Engineer: One phenylalanine on our target, a bacterial polymerase nucleotidyl transferase domain-containing protein, sits surrounded by side chains of a 67-residue minibinder.

The target is: MIAPSRIRALSRRIAEEFRPERIILFGSYASGRAREDSDVDLLVVMPFEGKGARKAAEILNRVEPDFPVDVIVRSPRQMRERLASADFFLREVVKKGRVLYEAAHP

The starting binder is: SRLEAFIERLYREFGVEPIEARHQLRLVEEYLRGEAEEPELEENGESARIYEASAEYLIRRGQDLDQ

Co-folded model of the target and the binder:
Amino acid sequence: MIAPSRIRALSRRIAEEFRPERIILFGSYASGRAREDSDVDLLVVMPFEGKGARKAAEILNRVEPDFPVDVIVRSPRQMRERLASADFFLREVVKKGRVLYEAAHP
Amino acid sequence: SRLEAFIERLYREFGVEPIEARHQLRLVEEYLRGEAEEPELEENGESARIYEASAEYLIRRGQDLDQ
């Protein structure tokens, strides 16, 4: 299993390189049900142009984690709109996730 | 594979990107196993349709594995 300190270090590196609004740990590592083969799951909230999947790939290519990590990127606008429309996935991430990084200014 | 075909169906029908579909499917599986509280869903809403399709896929896959 991946140690919490390595997850926090990854979060700091992403925050330094990309200056997101938030990084939220979700999935099995956030719920305490992680197994040896579990991925680390991160939601990165930041503005971006184009597709969120492309930004996610850019993040992973830049930081090159040496353990399995899945990244989903959503803009602050997407977070507001999706949560207002009862998106069950994003609601679960916000409700059960663990905030690893949050920018100091709104 | 059946998983990949289902993920492509979610993209085609609902515009859900493949990586998000994988996470949504894992979450639905947790709900079906009783490991998490079932979400509040609007009847006939897009999220409800995605949930139902995912649940149907998982149930049928489990039935096939029990064969």
């Amino acid at each position: 299993m991946i140690a919490p300190s390595r997850i926090r270090a990854l979060s700091r590196r992403i925050a330094e390189e990309f200056r997101p609004e938030r990084i939220i740990l979700f999935g099995s590592y956030a719920s305490g049900r992680a197994r040896e083969d579990s991925d680390v799951d991160l939601l990165v909230v930041m503005p971006f142009e184009g597709k969120g999947a492309r930004k996610a790939a850019e993040i992973l290519n830049r930081v090159e984690p040496d353990f399995p990590v899945d990244v989903i990127v959503r803009s602050p606008r997407q977070m507001r709109e999706r949560l207002a429309s009862a998106d069950f996935f994003l609601r679960e991430v916000v409700k059960k996730g663990r905030v690893l990084y949050e920018a100091a200014h709104p | 594979s059946r998983l990949e075909a289902f993920i492509e169906r979610l993209y085609r029908e609902f515009g859900v990107e493949p990586i998000e579909a994988r996470h949504q499917l894992r979450l639905v599986e947790e709900y079906l196993r009783g490991e998490a509280e079932e979400p509040e869903l609007e009847e006939n809403g897009e999220s409800a349709r995605i949930y139902e399709a995912s649940a149907e896929y998982l149930i049928r896959r489990g039935q096939d594995l029990d064969q």

How do they meet?

Analyst: Every structure and binding outcome here comes from computation, not measurement. That phenylalanine is target F88, contacted by binder Q24, L27 and V28 in helix 2, P39 and L41 in the following loop, and I50 in helix 3. Helix 2 also touches target F26 and F89 and several charged residues.

Engineer: I19->T replaces a binder isoleucine in helix 2 that rests against target D70. Is it a predicted upgrade or downgrade?

Analyst: A downgrade, so the starting design remains the current lead. The variant has no reliable pose, but the smaller, more polar threonine may cover that surface less well.

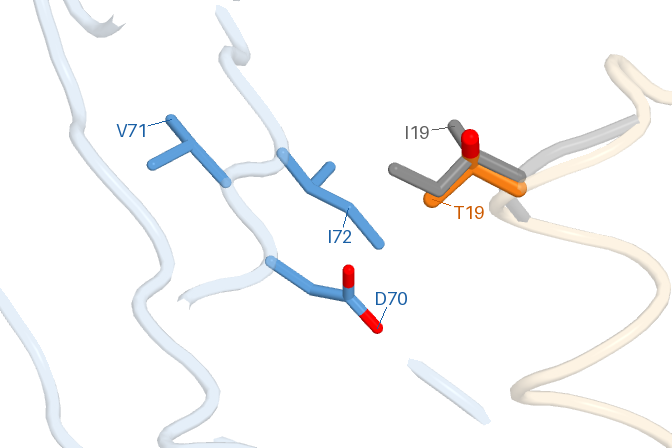
I19->T overlaid on the earlier pose near target D70, V71 and I72, with the old side chain gray, the new one orange and target residues blue. Only one of the repeated predictions is pictured each time, with dashes for its possible hydrogen bonds; some don't hold up in repeat predictions, and the text doesn't count them.

Engineer: Binder E38->K, S47->Q and Y51->F come together. Loop residue E38 has no steady target contact; in helix 3, S47 grazes target A86, D87 and F88, and Y51 grazes F88. Would predicted binding stay the same?

Analyst: No, it increases, and all three enter the current lead. Q47 lies against target D87 and F88 and hydrogen-bonds to the F88 backbone, while F51 packs against F88. K38 makes no steady contact, and binder Y31 loses its hydrogen bond to target E92. Fuller enclosure of F88 may help, but no single substitution can take the credit.

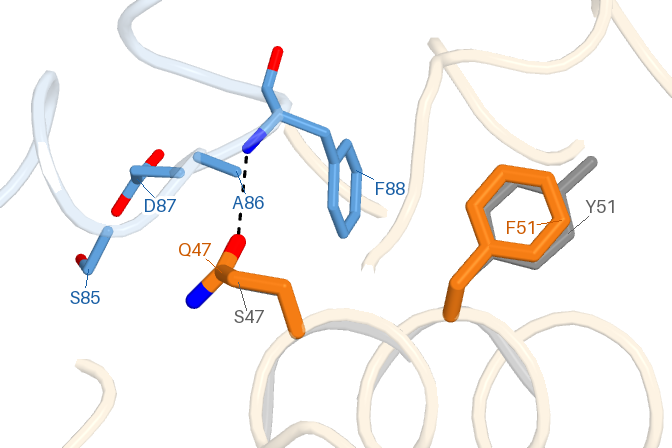
S47->Q and Y51->F beside target S85, A86, D87 and F88.

Engineer: Q47->R replaces that binder glutamine on target D87 and F88. Is an improvement predicted?

Analyst: No, a step backward. R47 touches target A86 and forms a salt bridge with D87, and binder E40 gains one with target R91. However, the backbone hydrogen bond disappears, binder L27 leaves F88, and R47 approaches the positive target R82. Those costs probably outweigh the new bridges.

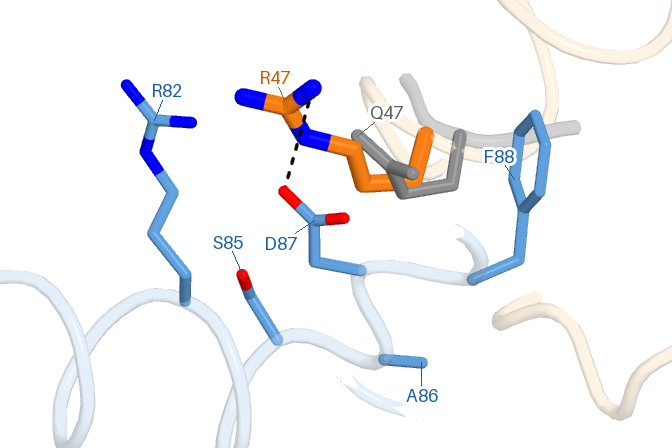
Q47->R beside target R82, A86, D87 and F88.

Engineer: Binder H23, in helix 2, nestles against target F26, D41 and F89. Is H23->Y expected to be favorable?

Analyst: No, unfavorable. Y23 keeps target F26 and F89 and reaches G27 but loses D41, while binder L27 loses F89. The longer ring may fit poorly where aromatic and acidic residues meet.

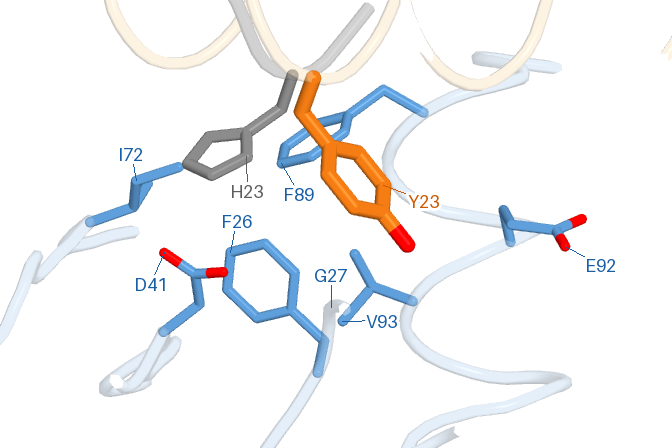
H23->Y among target F26, G27, D41 and F89.

Engineer: Binder E20, in helix 2, forms salt bridges with target R74 and R82, touches F89 and sits near the negative D87. Does E20->N gain or lose predicted affinity?

Analyst: It loses a great deal, and no dependable pose emerges. Shorter and neutral, asparagine presumably cannot replace the attraction to two arginines.

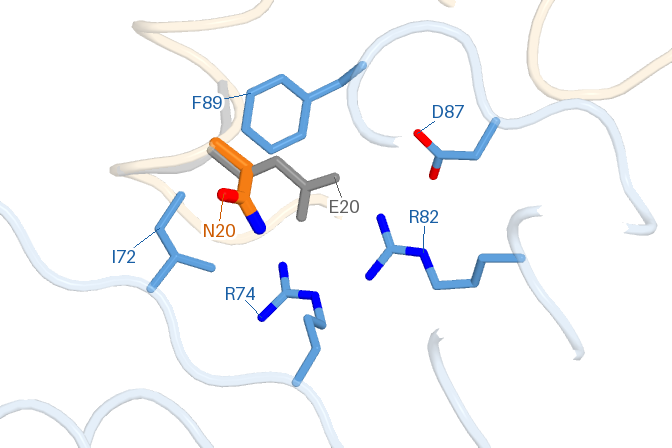
E20->N overlaid on the earlier pose near target R74, R82, D87 and F89.

Engineer: Binder H23->L, V28->L and L41->Q come together. H23 contacts target F26, D41 and F89; the other two contact F88. True or false: this variant is predicted to outperform the current lead.

Analyst: False, it falls far behind and cannot be placed with confidence. Both the histidine's site and the nonpolar cover over F88 may suffer, but the three effects cannot be separated.

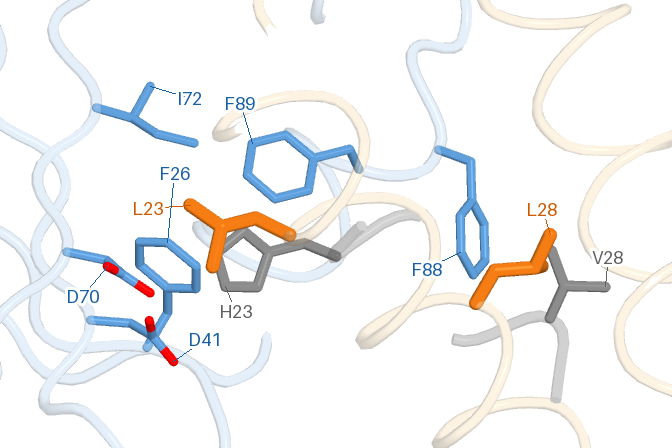
H23->L and V28->L with target F26, D41, F88 and F89.

Engineer: Take binder H23->V alone, at that contact with target F26, D41 and F89. Is it a modelled upgrade or downgrade?

Analyst: A downgrade, with an uncertain pose. Valine has neither a flat ring nor hydrogen-bonding nitrogens, and either loss could matter.

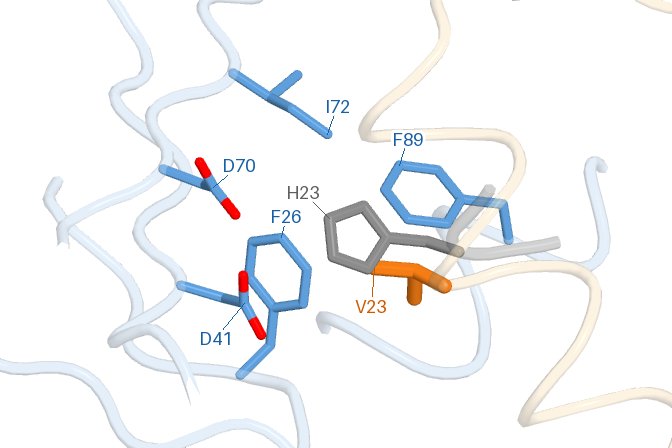
H23->V with target F26, D41, D70 and F89.

Engineer: Binder F51 leans on target F88. If F51->V were the only difference, would computed binding stay the same?

Analyst: No, it decreases. There is no trustworthy pose, but valine may be too short to reach F88 from here.

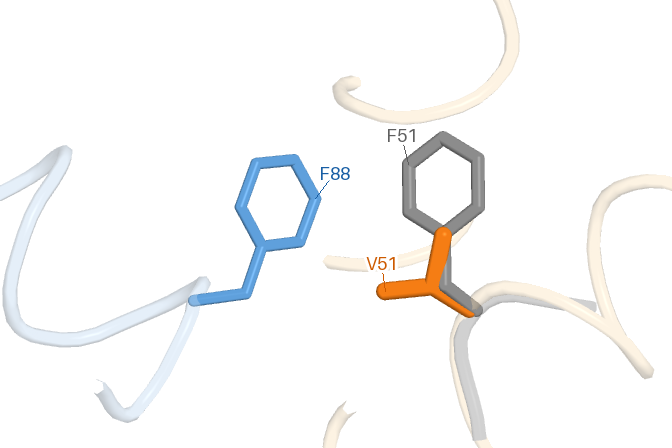
F51->V beside target F88.

Engineer: Binder L27, in helix 2, touches target F88, F89 and E92. Is L27->I a predicted improvement?

Analyst: Yes, and it joins the current lead. I27 touches the same three residues, and binder E30 now lies near the like-charged target E92. These contacts do not explain the gain; isoleucine's different branching may simply fit better.

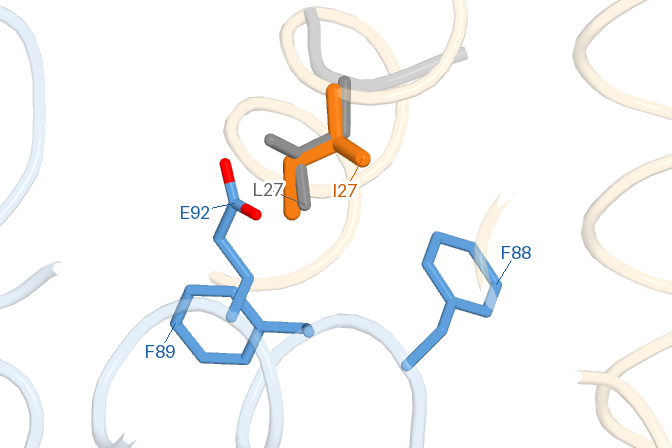
L27->I against target F88, F89 and E92.

Engineer: Binder H23 now hydrogen-bonds to target D70 besides touching F26, D41 and F89. Is H23->D favorable in the predictions?

Analyst: No, strongly unfavorable, leaving no reliable pose. A negative charge beside target D41 and D70 is probably repelled.

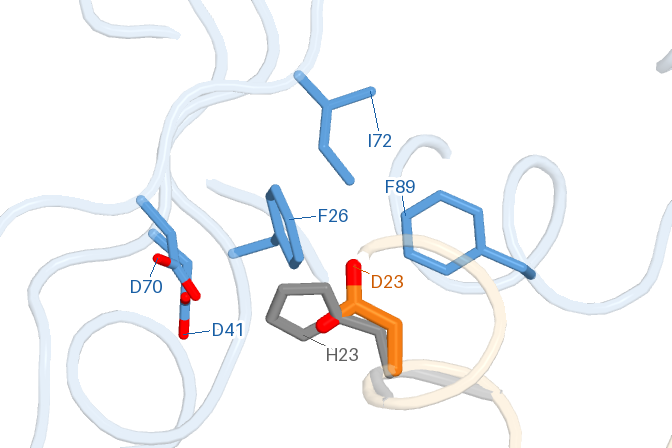
H23->D overlaid on the earlier pose near target F26, D41, D70 and F89.

Engineer: E20->K replaces the binder glutamate bridging target R74 and R82. Does expected affinity rise or fall?

Analyst: It falls sharply, and the variant has no convincing placement. Lysine would face two positive side chains. Since neutral asparagine also fares badly, the negative charge itself seems important.

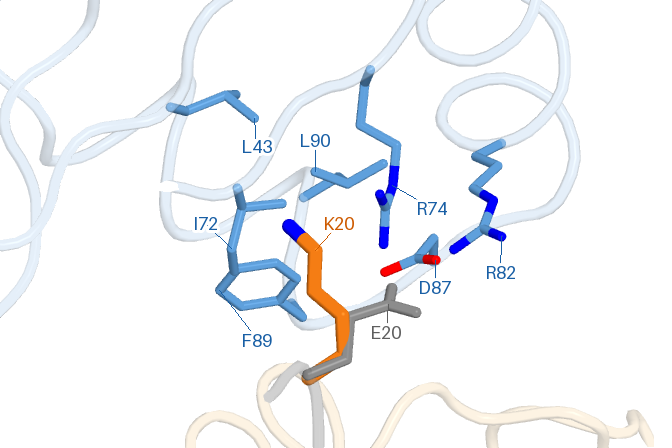
E20->K overlaid on the earlier pose near target R74, R82, D87 and F89.

Engineer: Binder Q24, in helix 2, lies against target F88 and F89. True or false: Q24->S is predicted to outperform the current lead.

Analyst: True, and it is carried forward. S24 touches only F88, while binder H23 gains a hydrogen bond to target D41. A smaller side chain may let the helix settle more comfortably over the rings.

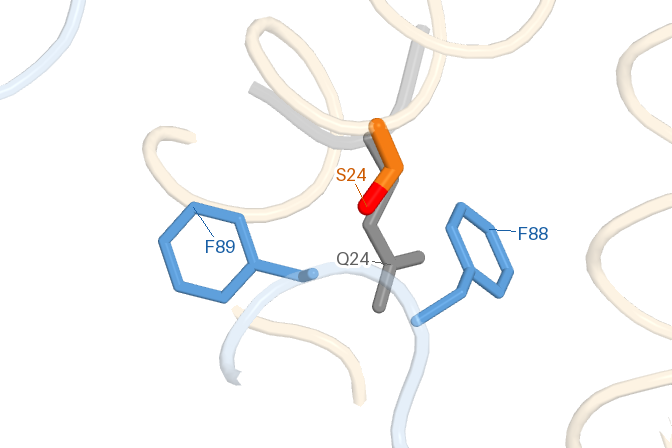
Q24->S beside target F88 and F89.

Engineer: Binder I19 now contacts both target D70 and I72. On this background, is I19->T a predicted upgrade or downgrade?

Analyst: A downgrade. T19 retains both partners, so the contacts alone give no explanation. Threonine may offer too little nonpolar surface to I72.

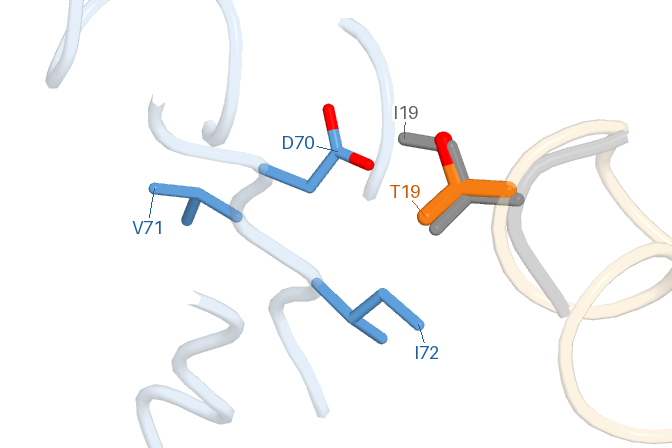
I19->T beside target D70, V71 and I72.

Engineer: Binder Q47 touches target D87 and F88 and hydrogen-bonds to the F88 backbone. With Q47->S alone, restoring the starting residue, would modelled binding stay the same?

Analyst: No, it increases, giving a new current lead. S47 keeps the hydrogen bond without the packing, and binder E42 gains contact with target A86. Serine may supply the useful bond while leaving the loop more room. The earlier triple substitution may therefore owe little to glutamine, although the background has changed.

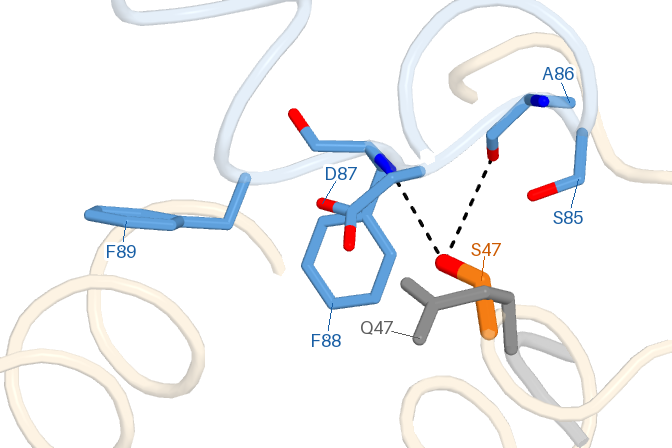
Q47->S beside target A86, D87 and F88.

Engineer: Binder L41 reaches from the loop to target F88. Is L41->F expected to improve on the current lead?

Analyst: No, it is a large step backward. F41 still touches F88, but binder E17 loses its packing against target A53, and binder E42 loses target A86. The bulkier ring may shift how the binder sits.

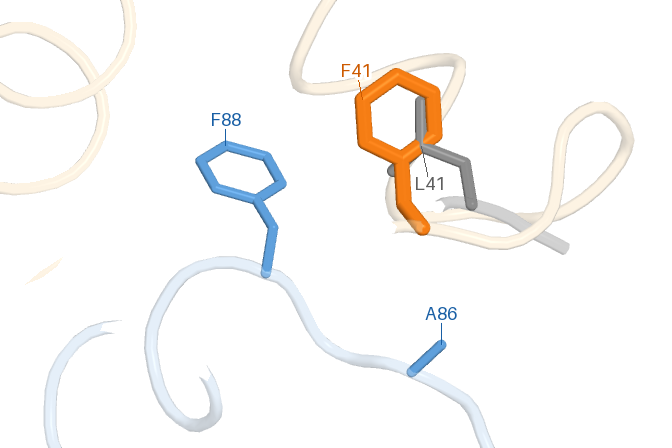
L41->F beside target A86 and F88.

Engineer: With serine back at binder position 47, I19 still rests on target D70 and I72. Is I19->T predicted to be favorable here?

Analyst: No, strongly unfavorable. T19 again keeps both contacts, which leaves the size of the loss unexplained. Losses on three backgrounds suggest a preference for isoleucine's larger nonpolar side chain.

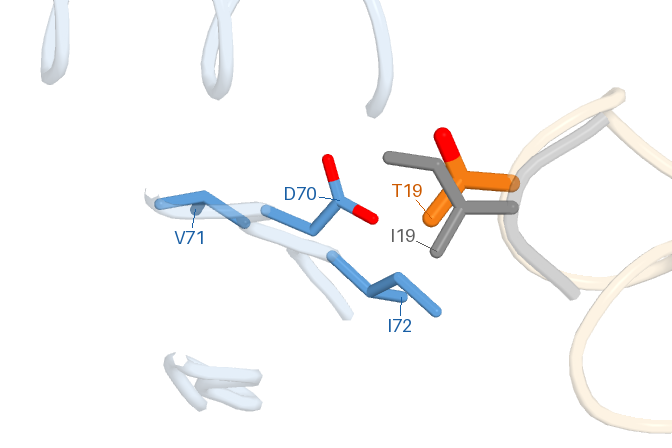
I19->T with target D70, V71 and I72.

Engineer: Binder loop residue E17 touches target A53, hydrogen-bonds to its backbone and forms a salt bridge with R74. Does E17->K gain or lose computed affinity?

Analyst: It loses heavily. K17 only brushes A53, with neither the hydrogen bond nor the bridge. Target R74 and that backbone apparently favor a carboxylate.

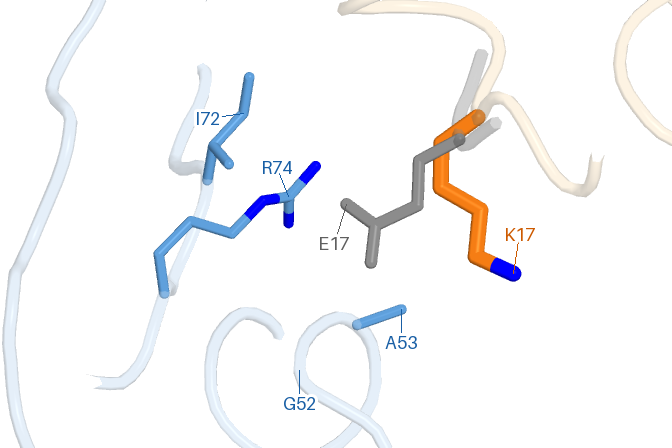
E17->K near target G52, A53, I72 and R74.

Engineer: Binder loop residue E40 forms a salt bridge with target R91. True or false: E40->P is predicted to outperform the current lead.

Analyst: False, they roughly tie, and E40 stays. P40 only skims target A86 and R91. Binder E17 also loses its contacts with target A53, and binder E42 loses target A86. These contacts may contribute little, or proline's stiffening of the loop may offset their loss.

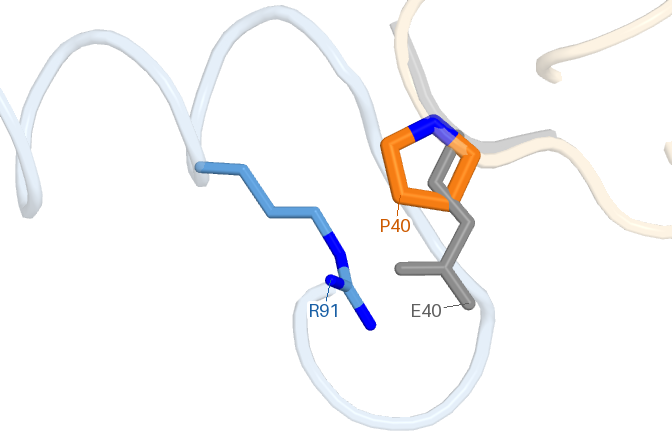
E40->P beside target R91.

Engineer: Which design comes out best overall?

Analyst: The one carrying Q24->S, L27->I, E38->K and Y51->F, with position 47 back at serine. Its predicted binding is far better than the starting design's, and its interface is modelled with confidence.

Its sequence is: SRLEAFIERLYREFGVEPIEARHSLRIVEEYLRGEAEKPELEENGESARIFEASAEYLIRRGQDLDQ

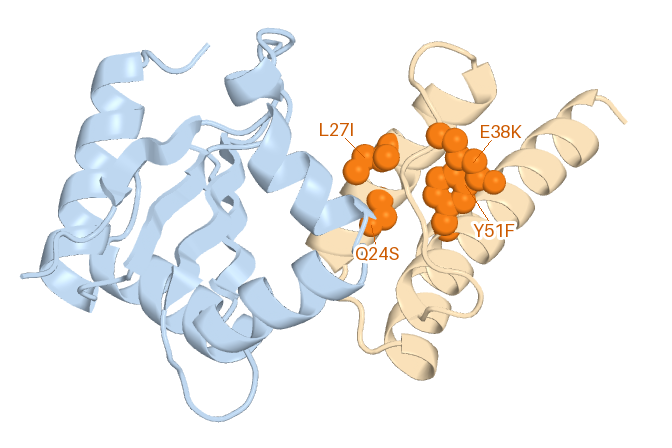
The whole final complex, with the target pale blue, the binder pale orange and side chains that differ from the start as orange spheres.

Engineer: What does this target want from a binder?

Analyst: The predictions favor a fitted, mostly nonpolar pocket around target F88, built from binder I27, V28, P39, L41, I50 and F51. Size appears to matter in both directions, since valine at 51 and phenylalanine at 41 both fare worse. Small serines suit binder positions 24 and 47, the latter hydrogen-bonding to the F88 backbone.

Beside that pocket, they favor glutamates at binder positions 17 and 20, both pairing with target R74 and the second also with R82. They prefer isoleucine at 19 against target D70 and I72, and histidine at 23, which touches target F26 and F89 while hydrogen-bonding to D41. The salt bridge from binder E40 seems more dispensable.

On the binder, the predictions argue against lysine at 17 or 20, asparagine at 20, threonine at 19, arginine at 47, and tyrosine, valine or especially aspartate at 23.